An exposed strand edge offers a binder backbone hydrogen bonds, but water already satisfies those groups, and the side chains around them must be accommodated too. The site on the bacterial PqqA binding protein posed this problem: a strand lay beside helices bearing aromatic, polar and acidic residues, and a nanobody had to complement both surfaces at once. All structures and binding effects described here were computed, and none was measured.

Target sequence: MDRSTPIALARGVRLQWEPAQEARVLLYPEGMVQLNESAGEILALCDGRTLADLIDELSRRFPDADVADDVVEFLVDARSQGWVQWEEQGHEH

Starting nanobody: QLQLVESGGGLVQAGGSMRLSCAASRNIGDSPMGWHRQAPGKQRELVAKIGRTSIDYADSVKGRFTISRDNTKNTVYLQMNSLKVEDTAVYYCAAEDKRLMAEYWGQGTQVTVSS

In silico complex, binder last:
């Protein structure tokens, strides 16, 4: 996964704040997912910015932690669940 | 994406019994699953939760409700006995995903206990 890769929520997936649960939720046609604070913060940064920018922002917020590997692992899992999308870099024509 | 579908709700007389089912659209292993309920004007509360090695109940339902799981059907059940009017609520199924730090929720099923 290239650091220059733009990361966004998948098509048909929305992120919003849900006051009744006091949490961010993902909404999609088949259901709803309530996120803990960390997952919600990561997904809120999936707005088309690059992976590098996303990691930089989280590192700024958590300067004593090495967040990069955990964030990449989270994003790979989130893609497998259909929450986020990105295009593979470097594939042939 | 994972879908949770509740079924089995409806109208029942006080003292009666009812069984709720929650089917997951794919295998989620031994991820914790549970039932929550929300009565009109109240906050949503945990009713019962089944994990890999533990089962927990709200005090108000202990001895009356039993949660169980059939992993071959990706389904969790809530057997509700000795129902009371105060058990009237929308019952929601939830499943945890620790890897993604998230919890999936179903749409809910209405249970109405009449006196």
């Amino acid at each position: 996964m290239d650091r220059s890769t733009p990361i966004a929520l998948a098509r048909g997936v929305r992120l919003q704040w849900e006051p009744a649960q006091e949490a961010r939720v993902l909404l999609y046609p088949e259901g709803m997912v309530q996120l803990n604070e960390s997952a919600g913060e990561i997904l809120a940064l999936c707005d088309g910015r690059t992976l590098a920018d996303l990691i930089d922002e989280l590192s700024r917020r958590f300067p004593d932690a090495d967040v990069a590997d955990d964030v990449v692992e989270f994003l790979v899992d989130a893609r497998s669940q259909g929450w986020v999308q990105w295009e593979e870099q470097g594939h042939e024509h | 994406q994972l879908q949770l579908v509740e079924s089995g709700g409806g109208l029942v007389q006080a003292g009666g019994s009812m069984r709720l089912s929650c089917a997951a659209s794919r295998n989620i292993g031994d991820s914790p699953m549970g039932w929550h309920r929300q009565a009109p004007g109240k906050q949503r509360e945990l009713v019962a939760k089944i994990g890999r090695t533990s089962i927990d109940y709200a005090d108000s339902v202990k001895g009356r409700f039993t949660i169980s799981r059939d992993n071959t059907k990706n389904t969790v059940y809530l057997q509700m006995n000795s129902l009371k009017v105060e058990d009237t609520a929308v019952y929601y199924c939830a499943a945890e995903d620790k890897r993604l730090m998230a919890e999936y929720w179903g749409q809910g099923t209405q249970v109405t206990v009449s006196s």

Residues are numbered sequentially along each chain, without an antibody numbering scheme. In the starting model, binder M101 and E103 in the CDR3 loop, and framework W105, paired their backbones with target N36, Q34 and M32, respectively. Binder R99 and L100 met a helix, A102 and Y104 lay against target W83, and the binder's N-terminus reached target Y28 and E30. Each step made replacements in the working design, the best sequence so far, and was judged against it.

Step 1 combined M101I and E103D in CDR3 and was predicted to diminish binding. Both original residues made backbone hydrogen bonds, to target N36 and Q34, but the variant could not be placed reliably. Isoleucine branches close to the backbone and aspartate tends to disfavor strands, so either might have disturbed the pairing. Neither was kept.

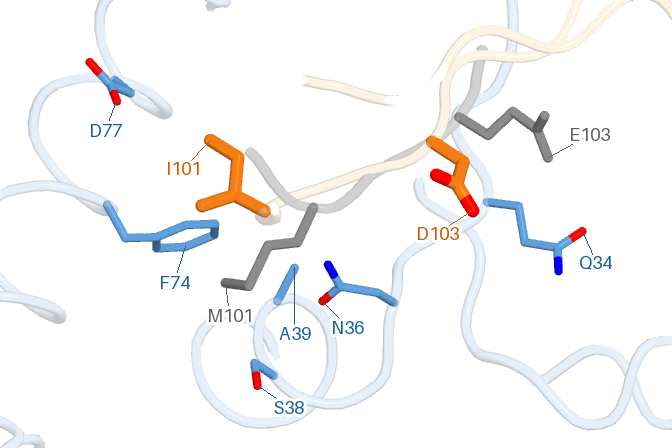
M101I and E103D near target Q34 and N36, with old side chains in gray, new ones in orange and target residues in blue. Dashes in these pictures mark polar contacts in a single prediction; the text counts only contacts that most of the models share.

Step 2, M101S, left predicted binding about the same. Serine preserved the backbone hydrogen bond and packing with target N36, although binder A102 lost contact with target L35. The long methionine side chain apparently added little in this setting, and the working design stayed as it was.

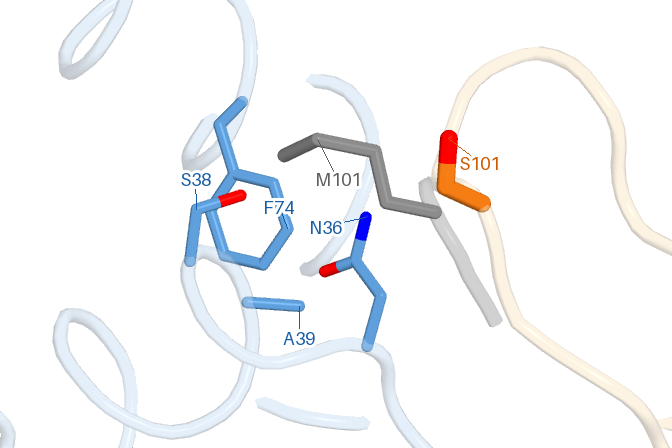
M101S beside target N36, S38, A39 and F74.

Step 3 paired R26W in CDR1 with E103H and was computed to be unfavorable. Binder R26 had hydrogen-bonded to target Q81, and E103 to the backbone of target Q34. With no dependable model of the new contacts, the loss could not be assigned to either ring, and both were discarded.

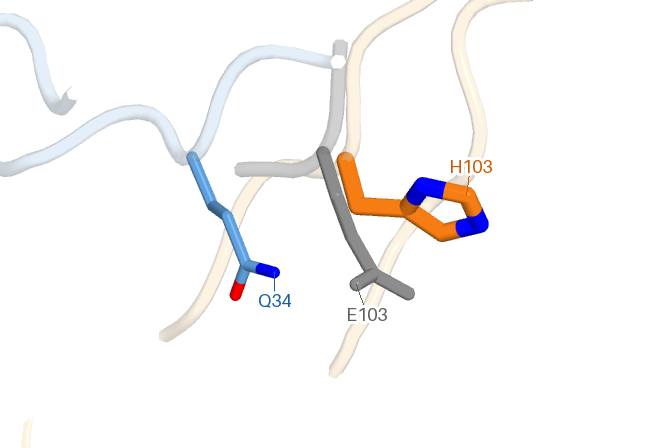
E103H beside target Q34.

In step 4, M101F made no appreciable difference to expected affinity and was not adopted. Phenylalanine kept the same backbone bond and packing with target N36. That serine and phenylalanine both served suggested that this position worked mainly through its backbone.

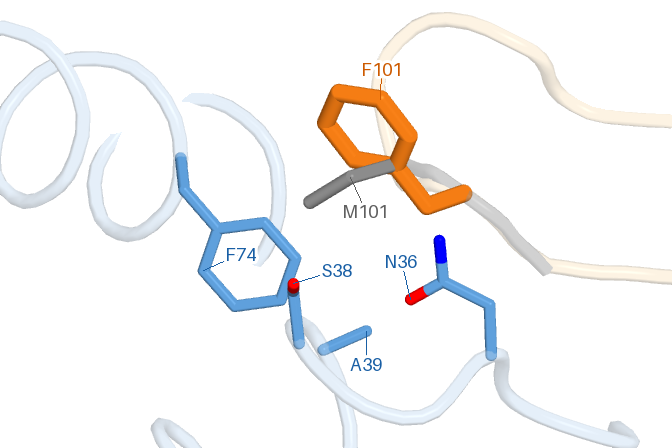
M101F with target N36, S38, A39 and F74.

Step 5 introduced D97N and E103T, both in CDR3, and was predicted to boost binding. Binder D97 had lacked a stable contact, whereas N97 grazed target Q81, and T103 retained the backbone bond to target Q34. Elsewhere, binder Y104 gained packing against target Y28 while A102 lost target L35. Threonine suits strands, and removing two negative charges may have eased the approach to an acidic target, but neither replacement was tested alone. Both entered the working design.

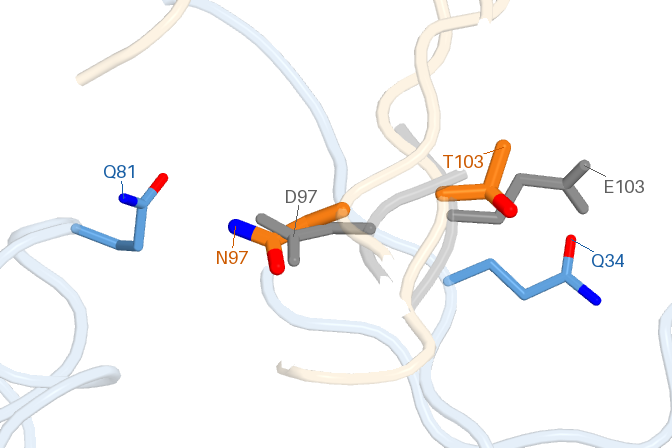
D97N and E103T with target Q81 and Q34.

Step 6, L100I with A102M, was expected to reduce affinity sharply. Binder L100 had nestled among target F74, D77, A78, Q81 and W83, with A102 also against W83. The variant gave no trustworthy pose and was dropped. Altered branching or added bulk could have spoiled a close fit around the tryptophan.

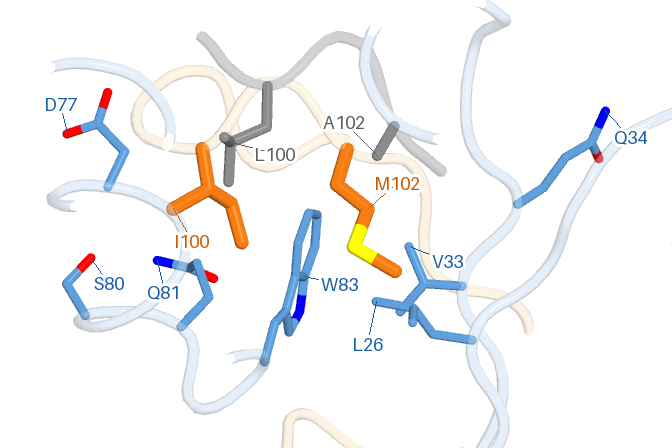
L100I and A102M laid onto the earlier design's pose, near target V33, D77, Q81 and W83.

With A102G and T103S, the step 7 variant was predicted to bind far worse. Alanine had touched target W83 and threonine had paired with target Q34, but their replacements could not be located with confidence. Each replacement removed a methyl group, plausibly costing packing or loosening the strand, and the pair was set aside.

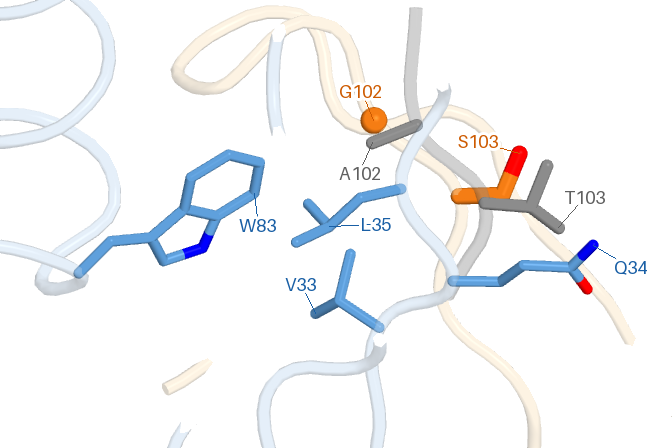
A102G and T103S superimposed on the earlier pose, with target V33, Q34, L35 and W83.

Step 8 joined the reversion N97D to L100I and was predicted to destabilize the complex greatly. It restored a charge where binder N97 had brushed target Q81, and reshaped the side chain lying against target F74 and W83. No reliable pose emerged, and neither change was retained. The recurrence of L100I cast suspicion on it without isolating its effect.

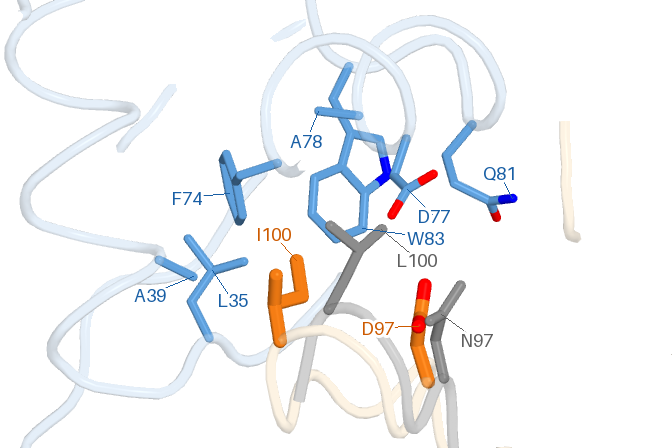
N97D and L100I overlaid on the earlier pose, among target F74, D77, A78, Q81 and W83.

Step 9 made the single replacement A102L, which was computed to be strongly unfavorable. Alanine had rested its methyl group on target W83, whereas the leucine variant had no convincing placement. The likely inference was that the space was too tight for a larger side chain, however hydrophobic. Alanine stayed.

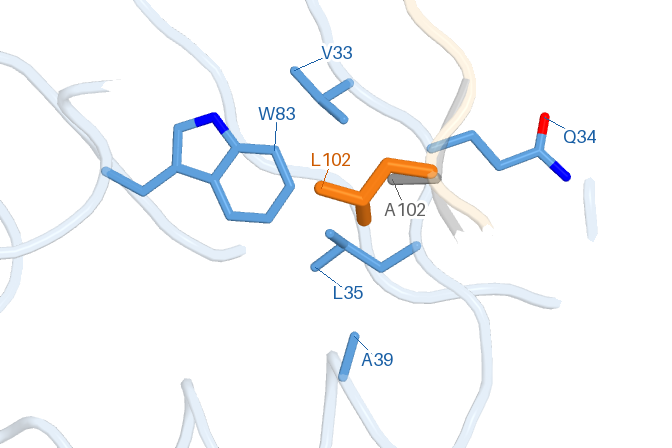
A102L laid onto the earlier pose, beside target V33, L35, A39 and W83.

In step 10, R99Q and L100I together were predicted to diminish binding severely. In the working design, binder R99 formed salt bridges with target E73 and D77, next to the patch occupied by L100. Neutral glutamine could not supply that charge pairing, but the new contacts were uncertain and isoleucine might also have been responsible. Both were rejected.

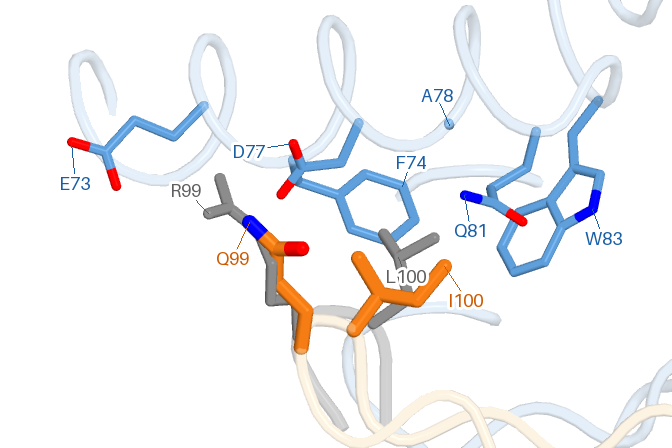
R99Q and L100I with target E73, F74, D77 and W83.

Step 11 made two CDR1 replacements, R26T and M33V, and was expected to enhance affinity. Binder R26 had hydrogen-bonded to target Q81, yet T26 made no lasting contact, and binder position 33 made none before or after. The contacts therefore did not explain the gain, though an effect on the nanobody's own conformation was possible. Both replacements were carried forward alongside N97 and T103.

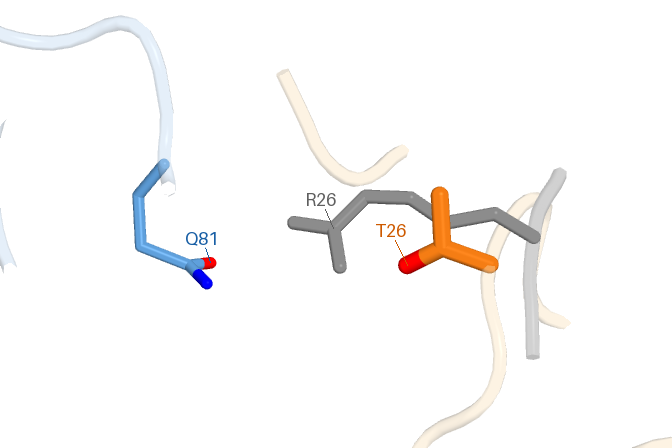
R26T near target Q81.

The step 12 variant, carrying L100G and T103L, was predicted to bind much worse and was not kept. Glycine removed the whole side chain that had packed between the target helix and W83, while leucine altered the residue paired with target Q34. Lost packing was a plausible cause, although there was no credible pose to check it against.

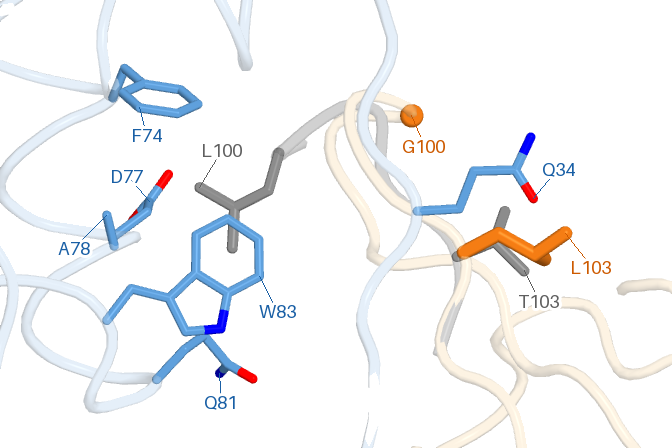
L100G and T103L placed on the earlier pose, with target Q34, F74, A78 and W83.

Step 13, Y104N at the end of CDR3, was predicted to stabilize the complex greatly. Tyrosine had packed against target Y28, V33 and W83 and hydrogen-bonded to Q81 and W83, while asparagine simply hydrogen-bonded to Y28. However, binder Q1 gained a backbone bond with target Q81, and binder M101 gained packing against target S38 and A39. The compact polar residue may have let its neighbors settle closer, which shows why a replacement must be judged across the whole interface. N104 joined the working design.

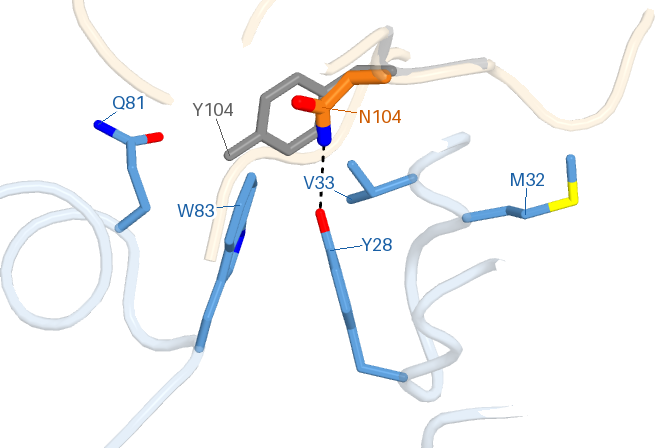
Y104N among target Y28, M32, V33, Q81 and W83.

Step 14 combined N97H with N104M and was computed to be highly unfavorable. The binder's asparagines had provided a glancing contact with target Q81 and the hydrogen bond to target Y28. Methionine lacks the amide for that bond, but the variant's pose was unresolved and histidine might have contributed. Both asparagines remained.

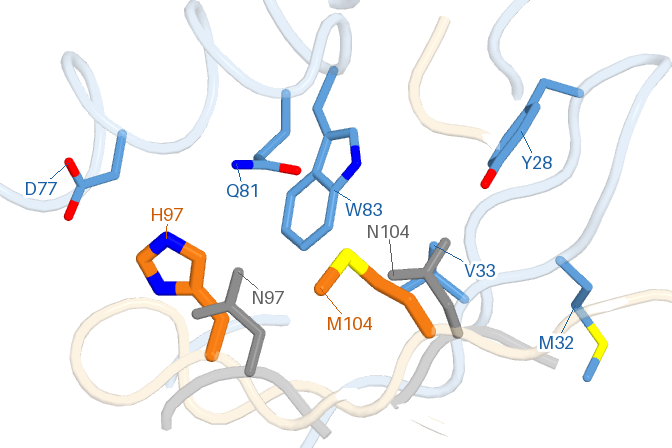
N97H and N104M near target Y28, V33, Q81 and W83.

In step 15, L100T with N104M was expected to reduce affinity substantially. Threonine offered a shorter, more polar group where leucine had met target F74 and W83, and methionine again replaced the partner of target Y28. Either change could have mattered, and the new contacts could not be modelled reliably. The working design was unchanged.

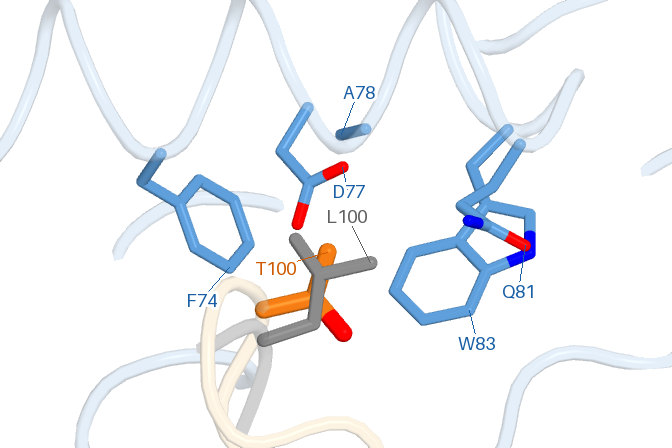
L100T among target F74, D77, A78, Q81 and W83.

Step 16, A102G with the reversion N104Y, was predicted to destabilize the complex markedly. Binder A102 by then touched both target L35 and W83, and N104 bonded to target Y28. Although the variant had no well-defined pose, undoing the large gain of step 13 could have sufficed, leaving the cost of glycine uncertain. Neither replacement was taken up.

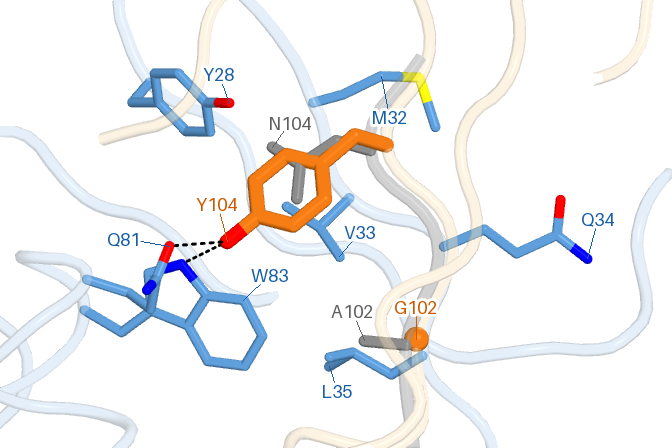
A102G and N104Y with target Y28, V33, L35 and W83.

Step 17 introduced R99Y and M101H, and the variant was predicted to bind far worse. Tyrosine gave up the salt bridges to target E73 and D77 and only skimmed F74 and D77. Histidine kept the backbone bond and packing with target N36 but lost methionine's contacts with S38, A39 and F74, and binder A102 lost target L35. Charge pairing and packing may both have contributed, and the pair was discarded.

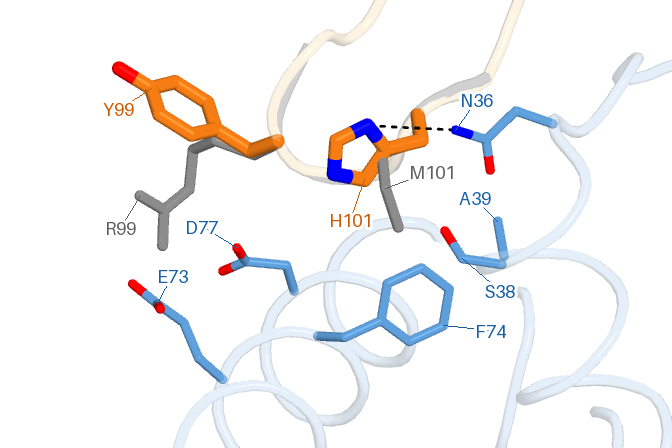
R99Y and M101H with target N36, S38, A39, E73, F74 and D77.

The best design overall was the one reached in step 13, carrying R26T, M33V, D97N, E103T and Y104N. It was predicted to bind far better than the starting nanobody, and its interface was modelled with confidence.

Final nanobody: QLQLVESGGGLVQAGGSMRLSCAASTNIGDSPVGWHRQAPGKQRELVAKIGRTSIDYADSVKGRFTISRDNTKNTVYLQMNSLKVEDTAVYYCAAENKRLMATNWGQGTQVTVSS

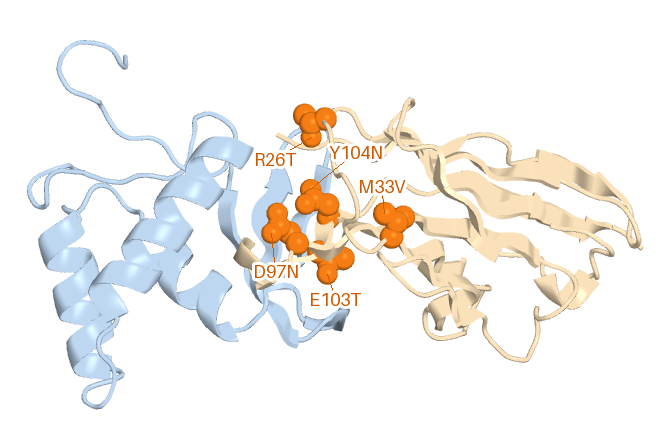
The whole final complex, with the target in pale blue, the binder in pale orange and side chains that differ from the start as orange spheres.

The predictions favored a binder whose positions 101, 103 and 105 paired their backbones with target N36, Q34 and M32, while its N-terminus met target Y28, E30, Q81 and G82. Binder position 101 tolerated serine or phenylalanine early on, although methionine packed more widely in the final interface. Neutral N97 and T103 were favored together over the original acids, as were T26 and V33 over the original CDR1 residues, despite that pair's lack of steady target contacts.

Among the binder's side chains, the predictions favored a positive arginine at 99 facing target E73 and D77, leucine at 100 against target F74, A78 and W83, a small alanine at 102, and a compact, polar asparagine at 104 bonded to target Y28. The clearest things to avoid, each isolated by a single replacement, were the bulkier leucine at 102 and tyrosine at 104. Paired replacements also argued, less directly, against removing the charge at 99, shortening or rebranching L100, and placing glycine at 102 or methionine at 104.